Review of a nanobody design against a DUF1488 protein

Target, a DUF1488 domain-containing protein from Betaproteobacteria, or one domain of it: MTIAFPSVEAWDANRGVVAFPADDNGKRVHCAISWEALQDNFDGNDVAPLDCFRANRGAIEAKAESFIRHGRSEPDGSILIRSQDGP

Starting nanobody (VHH): EVQLAESGGGLVEPGGSLRLSCAASGRTSSIQLMGWGRQAPGKQRELVATITRRGAAEYVDSVKGRFTISRDNAKNTVYLQMNSLKPEDTAVYYCNAAARLGPGKGEVSWGQGTQVTVSS

Predicted starting complex, target first:
């Protein structure tokens, strides 16, 4: 099983998330982490959301990978990391 | 609830400047992030700038060096100073705020928008 994360990210102000893609065996998976999760779990208080994501990219992508491998997706197949999901 | 009111939009010639303001009311103590988005006709709303309570700012690349976001926490107001305006900056500009509603819970609120038109 091959999961890769392109070095691309964007702040989606409409949803309040940092969006980032993954490629799961060649299939695009849309991943996101909420601004609350960045604050609560990744030392994101008083840090802009993209800066916080970039400082914690490895850990966030590892968590997204775990969600993909364990089938913890949203109904539409996307991955959303929330505060309750921990570091 | 947080309510947001934008002002300062208008018609300006290319190369000109405008300063937008957005005043927040309601549960303003819970606001963590404030910012600006914009929506041009026929396009999706896009991020312009975001600022934290302590003043850390982010900008979309297309406005870096031309726009400055700032925040007055005592007045619960965010500003966008827009310099060197171009026709492609024409859009409705929306204020936004991200607020905590409780542990692990947040809300993003948007204002009603203010029109900025850059035209000769």
């Amino acid at each position: 099983m091959t999961i890769a994360f392109p070095s691309v990210e964007a702040w989606d102000a409409n949803r309040g998330v940092v969006a980032f893609p993954a490629d799961d065996n060649g299939k695009r998976v849309h991943c996101a982490i909420s601004w609350e999760a960045l604050q609560d779990n990744f030392d994101g208080n008083d840090v802009a959301p993209l800066d916080c994501f970039r400082a914690n990219r490895g850990a966030i992508e590892a968590k997204a990978e775990s969600f993909i491998r364990h089938g913890r997706s949203e109904p539409d197949g996307s991955i959303l990391i929330r505060s309750q999901d921990g570091p | 609830e947080v309510q947001l009111a934008e002002s300062g939009g208008g018609l300006v010639e290319p190369g000109g400047s405008l300063r937008l303001s957005c005043a927040a009311s309601g549960r303003t103590s819970s606001i963590q992030l404030m910012g600006w988005g914009r929506q041009a006709p026929g396009k999706q709303r896009e991020l312009v700038a975001t600022i934290t309570r302590r003043g850390a700012a982010e900008y979309v690349d297309s406005v870096k060096g031309r726009f400055t976001i700032s925040r007055d926490n005592a007045k619960n107001t965010v500003y966008l100073q827009m310099n060197s305006l171009k026709p492609e900056d024409t859009a409705v500009y929306y204020c936004n705020a991200a607020a905590r509603l409780g542990p692990g819970k947040g809300e993003v609120s948007w204002g009603q928008g203010t029109q900025v038109t850059v035209s000769s």

The site included the target's Trp11 and Trp35, a polar helical stretch carrying Glu36, Gln39 and Asp40, and a loop running through Asp46 and Ala48 into a helix at Pro49. The binder initially met it with Leu33 of CDR1 against both tryptophans, CDR2 along the loop, and CDR3 at the polar stretch. Numbering is sequential along each chain and follows no antibody scheme. All structures and binding outcomes here were computed, and none was measured.

The first candidate, Glu107→Arg, left predicted affinity about where it was. This CDR3 residue only grazed the target's Glu36, and arginine stayed on the fringe of Trp35 and Glu36, probably too peripheral for the charge reversal to matter. The starting design remained the current lead.

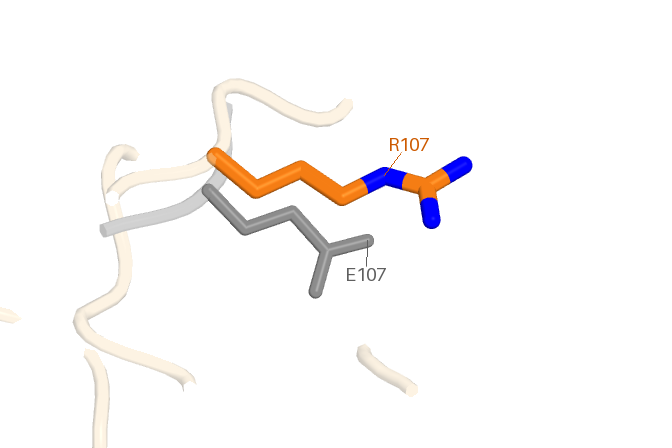
Glu107→Arg, with the old side chain gray and the new one orange; target residues, blue in close-ups, are too distant to be drawn here. In every panel, a dashed line is a polar contact in that particular model; the discussion ignores those that don't recur across predictions.

Gly106→Gln was predicted to weaken binding. The CDR3 glycine had hydrogen-bonded through its backbone to the target's Glu36, and with glutamine the binder could not be placed reliably. A long side chain may be hard to accommodate where the backbone comes so close.

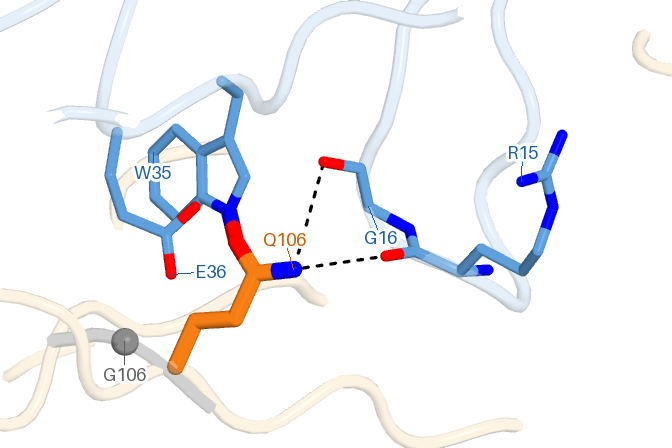
Gly106→Gln beside the target's Arg15, Gly16, Trp35 and Glu36.

With Leu33→Asp, computed binding went down. Leucine had rested against the target's Trp11, Trp35 and Pro49, and the aspartate variant had no dependable pose. Burying a charge against these rings would plausibly cost it its surrounding water and offer little in return.

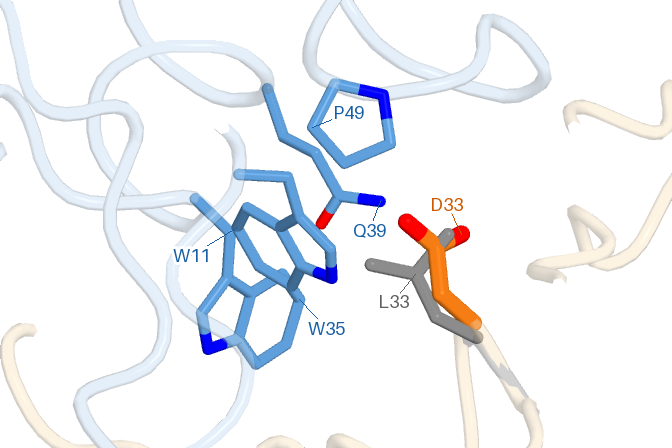
Leu33→Asp laid onto the earlier design's pose, with the target's Trp11, Trp35, Gln39 and Pro49.

Glu58→Trp made the nanobody less likely to bind, by the model. This CDR2 glutamate had lain against the target's Ala48 and Leu50 and hydrogen-bonded to the backbone of Leu50 and Asp51, despite the like charge of Asp51. Tryptophan cannot accept hydrogen bonds as glutamate does, but its placement was too uncertain to establish a cause.

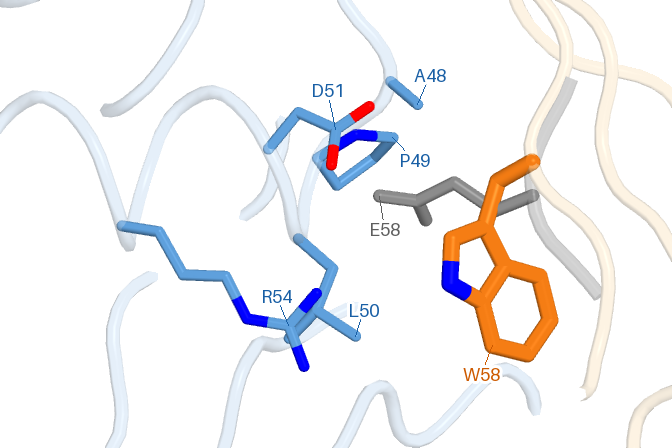
Glu58→Trp near the target's Ala48, Pro49, Leu50, Asp51 and Arg54.

Glu107→Ser made no appreciable difference to computed binding. Like arginine, serine only skimmed the target's Trp35 and Glu36. Acidic, basic and small neutral side chains had now fared alike, suggesting that this position contributed little.

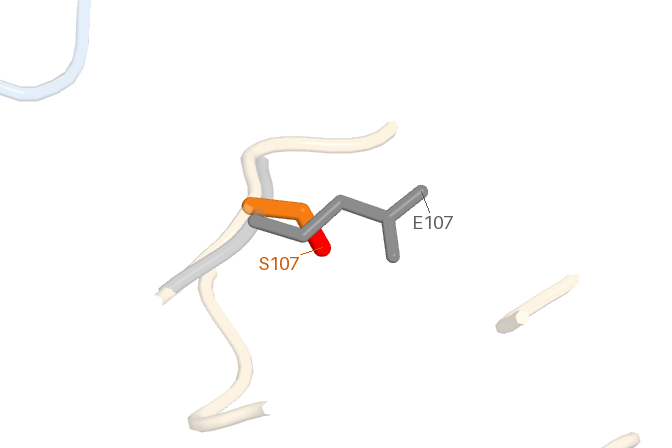
Glu107→Ser, with no target residue near enough to draw.

The swap Arg100→Gly was expected to hurt. From CDR3, arginine had leaned on the target's Trp35 and Glu36, hydrogen-bonded to Gln39 and formed a salt bridge with Asp40. Glycine has neither the long stem nor the charged tip, which probably explains why no convincing complex emerged.

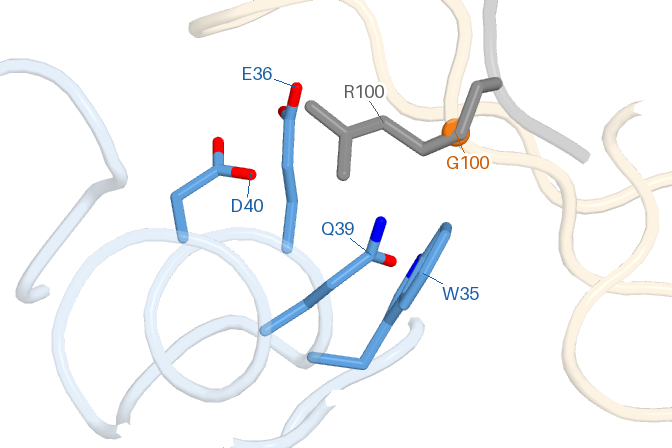
Arg100→Gly with the target's Trp35, Glu36, Gln39 and Asp40.

Predicted affinity was lower for Thr50→Asp/Arg100→Thr/Gly104→Pro, and the binding geometry was unresolved. The binder's Thr50, in CDR2, had only brushed the target's Trp11 and Pro49, while Gly104, in CDR3, had been marginal to the target's Asp40 and Ser83. Losing the arginine's salt bridge and putting a charge near nonpolar rings were both plausible costs, but their effects could not be separated.

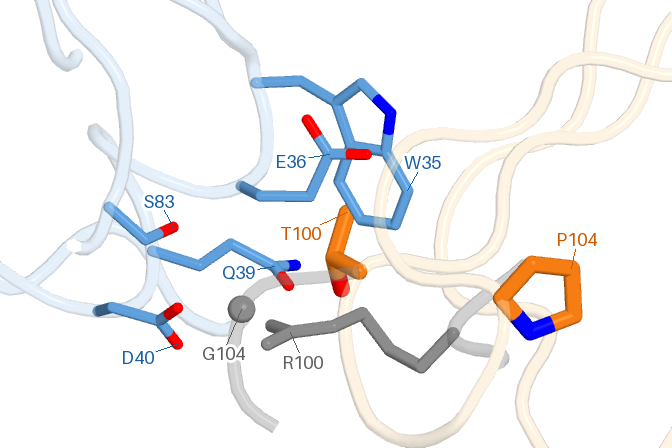
Arg100→Thr and Gly104→Pro laid onto the earlier design's pose, with the target's Trp35, Glu36, Gln39, Asp40 and Ser83.

Ala98→Tyr was predicted to strengthen binding greatly. Alanine at this CDR3 position had reached only the target's Trp35. Tyrosine kept that contact, extended to Trp11, Ala13 and Gly16, and hydrogen-bonded to the backbone of Ala13. Elsewhere, the binder's Arg45 gained a hydrogen bond to the target's Asn14. The ring apparently filled unused space beside the tryptophans while its hydroxyl found a polar partner. This candidate became the current lead.

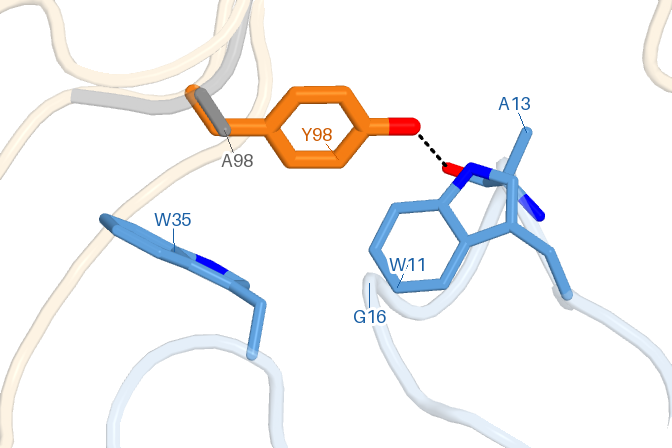
Ala98→Tyr among the target's Trp11, Ala13, Gly16 and Trp35.

On that background, Leu33→Val sent computed binding sharply down. Leucine had spanned the target's Trp11, Trp35 and Pro49, whereas the valine variant could not be positioned with any assurance. Valine is also nonpolar, but it is shorter and branches next to the backbone, so reach and shape seemed to matter here.

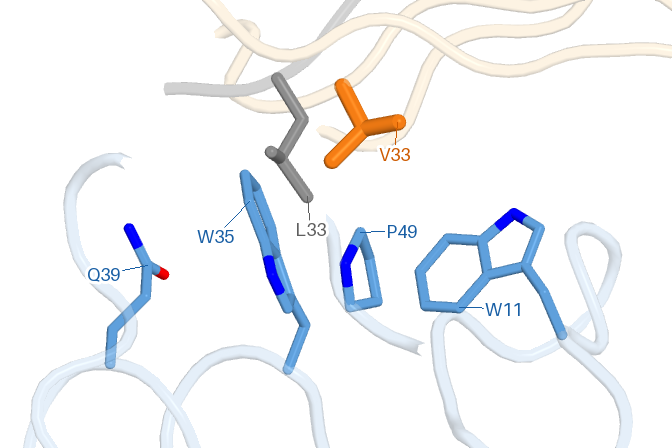
Leu33→Val with the target's Trp11, Trp35, Gln39 and Pro49.

Glu58→Ser lowered predicted affinity. Glutamate's packing along the target's Ala48, Pro49 and Leu50 and its backbone hydrogen bonds gave way to faint contact with Ala48 and Asp51. The target's Trp11 also lost its packing with the binder's Leu33 and its hydrogen bond with Thr50. Serine was probably too short to support this side of the interface.

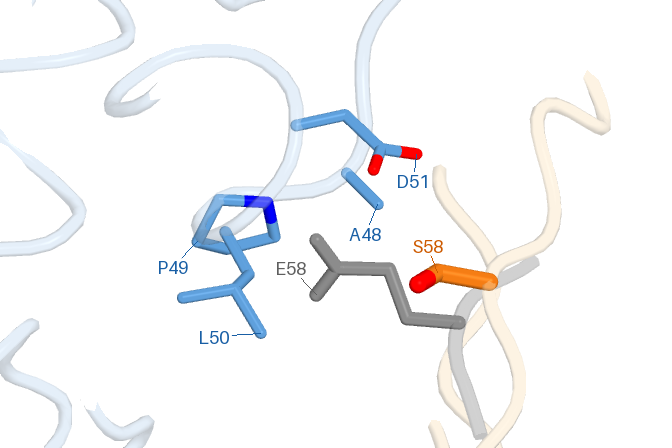
Glu58→Ser beside the target's Ala48, Pro49, Leu50 and Asp51.

The candidate Leu33→Ile/Arg54→Leu/Gly104→Pro was much less likely to bind, by the model, and yielded no trustworthy pose. It reshaped the side chain facing the target's tryptophans, removed a CDR2 arginine that had formed a salt bridge with the target's Asp46, and put a rigid proline at a lightly contacting CDR3 position. Any of these could have contributed.

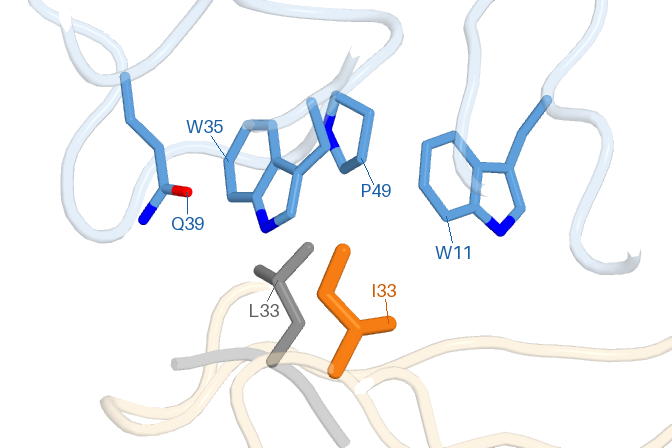
Leu33→Ile with the target's Trp11, Trp35, Gln39 and Pro49.

Leu33→Ile/Thr50→Leu/Tyr98→Ile was expected to hurt badly. The binder's Ile33 kept the target's Pro49 but lost both tryptophans. Its Ile98 touched the tryptophans but lost the target's Ala13 and Gly16, and its Arg45 no longer bonded to Asn14. The new leucine traded threonine's hydrogen bond to the target's Trp11 for packing against Trp11, Ala48 and Pro49, which evidently did not offset the combined losses.

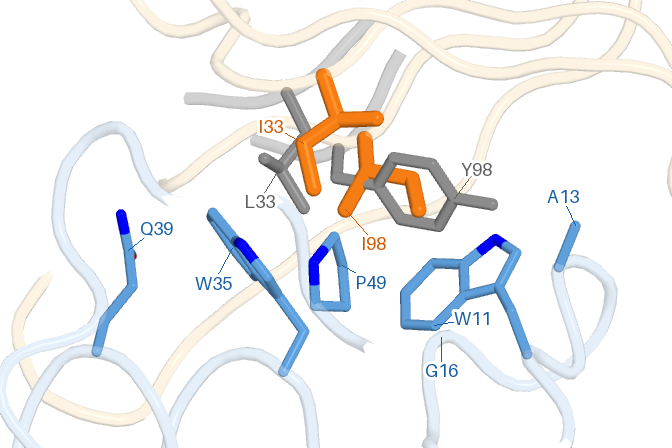
Tyr98→Ile and Leu33→Ile with the target's Trp11, Ala13, Gly16, Trp35 and Pro49.

Computed binding went up with Thr50→Ile. Isoleucine gave up the hydrogen bond to the target's Trp11 and settled against Trp11 and Pro49, suggesting that nonpolar cover suited these rings better than a hydroxyl. The gain came even though the binder's Leu33 lost its packing with Trp11 and its Trp110 lost packing with the target's Asn14. The current lead now carried Ile50 and Tyr98.

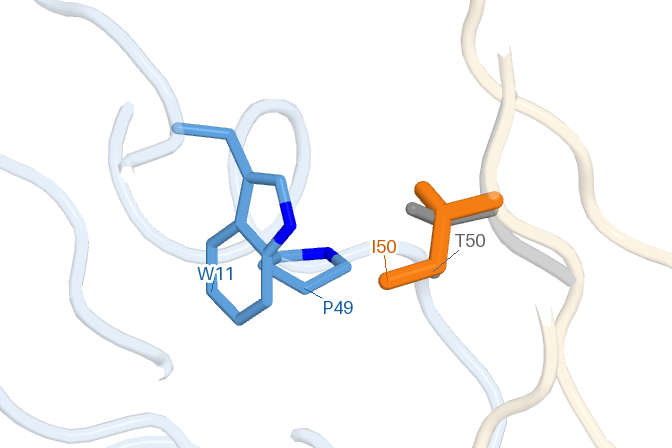
Thr50→Ile next to the target's Trp11 and Pro49.

For Ile50→Thr/Glu58→Ser/Tyr98→Phe, predicted affinity was far lower. Threonine and serine scarcely reached the target, and phenylalanine kept the ring's packing but lacked the hydroxyl that had bonded to the target's Ala13. Added contacts from the binder's Leu33 to Pro49 and Thr52 to Asp46 did not compensate. Threonine and serine had each been the poorer option in single swaps, so the cost of losing the hydroxyl remained unknown.

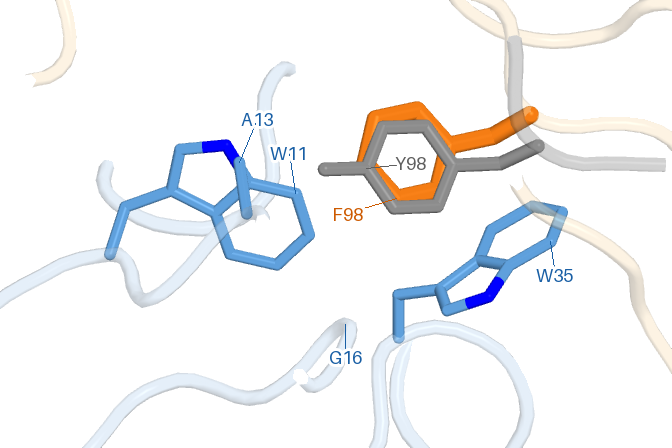
Tyr98→Phe among the target's Trp11, Ala13, Gly16 and Trp35.

Ala56→Arg was predicted to weaken binding severely. The CDR2 alanine had sat at the edge of the target's Asp46 and Ala48. Arginine merely grazed Asp46 and formed no salt bridge, while the binder's Thr52 gained a hydrogen bond to that aspartate. These contacts did not explain so large a drop.

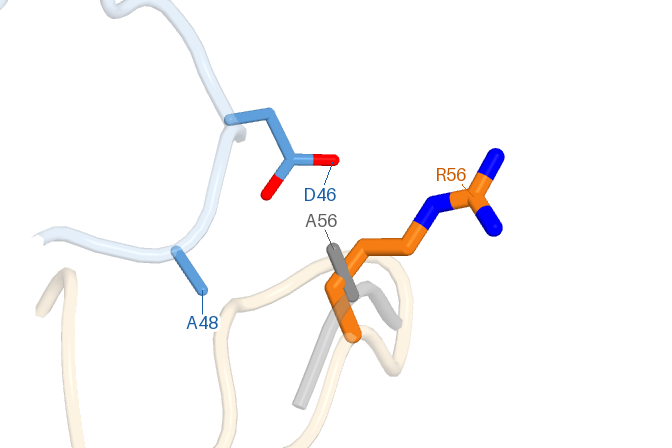
Ala56→Arg near the target's Asp46 and Ala48.

Together, Gln32→Asp/Glu58→Tyr/Gly106→Ser were expected to help. In CDR1, Asp32 kept glutamine's contact with the target's Trp35 and added a hydrogen bond to Gln39. Where glycine had offered only a backbone bond, Ser106 fitted against the target's Trp35 and Glu36 and hydrogen-bonded to Glu36. Tyr58 lost glutamate's hydrogen bonds and retained packing only with the target's Leu50, but it removed the negative charge beside Asp51.

Elsewhere, the binder's Leu33 regained the target's Trp11 and Pro49 and its Ala56 met Val47, while its Arg45 lost the bond to Asn14. Less repulsion and the added contacts may both have mattered, and no single swap could be credited. All three passed into the current lead.

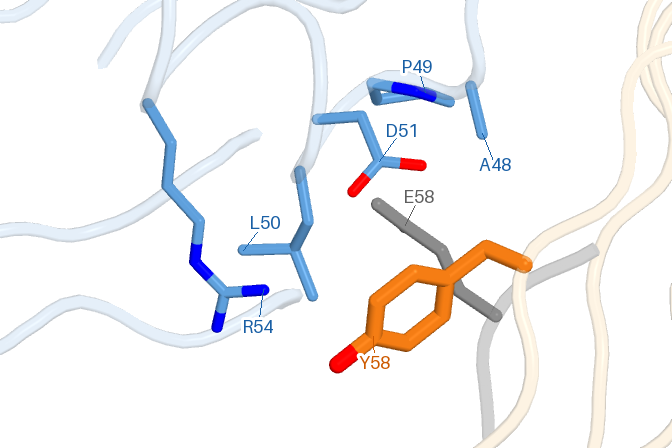
Glu58→Tyr with the target's Ala48, Pro49, Leu50, Asp51 and Arg54.

Arg100→Ser brought computed binding down steeply. Serine hardly reached the target's Trp35 and made none of arginine's contacts with Glu36, Gln39 or Asp40. As with glycine, the likely reason was the loss of both length and positive charge opposite an acidic helix.

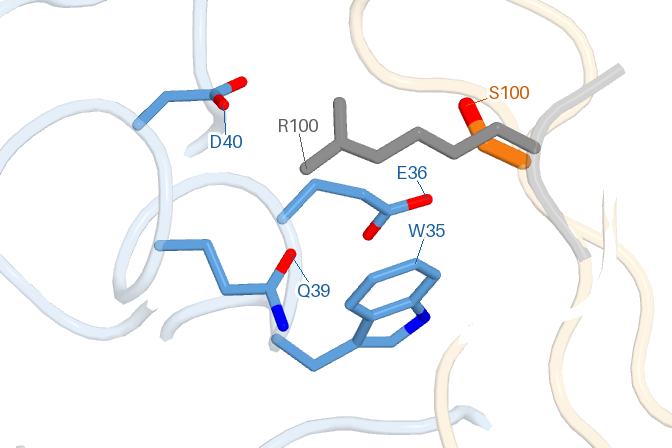
Arg100→Ser with the target's Trp35, Glu36, Gln39 and Asp40.

Tyr98→Val left the nanobody far less likely to bind, by the model. In the current lead, tyrosine had hydrogen-bonded to the target's Trp11 as well as the Ala13 backbone, whereas valine made only glancing contact with the tryptophans. The binder's Arg100 also lost its bond to Gln39, and its Ser106 lost packing with Glu36. New contacts from Tyr58 to the target's Arg54 and from Val108 to the target's Asn14 apparently could not replace the missing ring and hydroxyl.

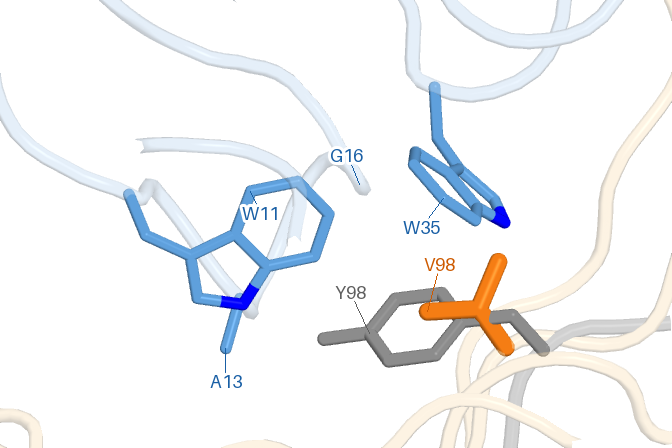
Tyr98→Val with the target's Trp11, Ala13, Gly16 and Trp35.

The best design overall carried Gln32→Asp/Thr50→Ile/Glu58→Tyr/Ala98→Tyr/Gly106→Ser. Its predicted affinity was much higher than that of the starting nanobody, and its interface was modelled with confidence.

Final sequence: EVQLAESGGGLVEPGGSLRLSCAASGRTSSIDLMGWGRQAPGKQRELVAIITRRGAAYYVDSVKGRFTISRDNAKNTVYLQMNSLKPEDTAVYYCNAYARLGPGKSEVSWGQGTQVTVSS

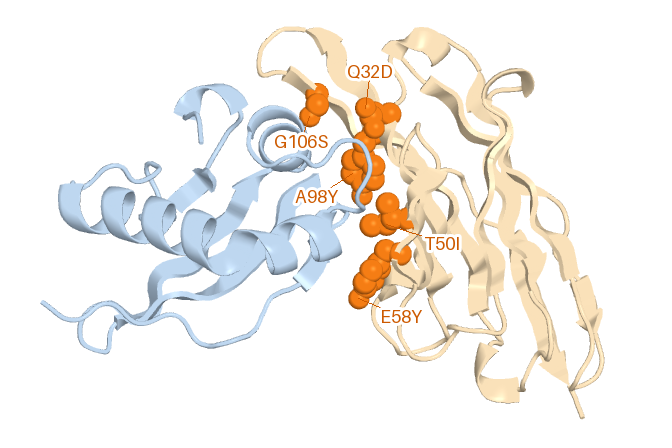
The whole final complex, with the target pale blue, the binder pale orange and the side chains that differ from the start as orange spheres.

The predictions favored a binder that closely covered the target's Trp11, Trp35 and Pro49. At binder position 98 that meant tyrosine, with a ring for the tryptophans and a hydroxyl for the Ala13 backbone. At position 33 it meant leucine, and at position 50 isoleucine over threonine. Beside this patch, the predictions favored the long, positive Arg100 reaching the target's Gln39 and Asp40. The binder's Asp32, Tyr58 and Ser106 were supported only as a set, and its Arg54, paired with the target's Asp46, was never tested alone.

The predictions argued against short side chains at binder positions 98 and 100, aspartate or valine at 33, arginine at 56, serine or tryptophan at 58, and glutamine at 106, while position 107 tolerated both swaps tried. Simply adding positive charge near this acidic site brought no predicted gain, and the model favored a close fit around the tryptophans, bordered by polar groups that reached specific partners.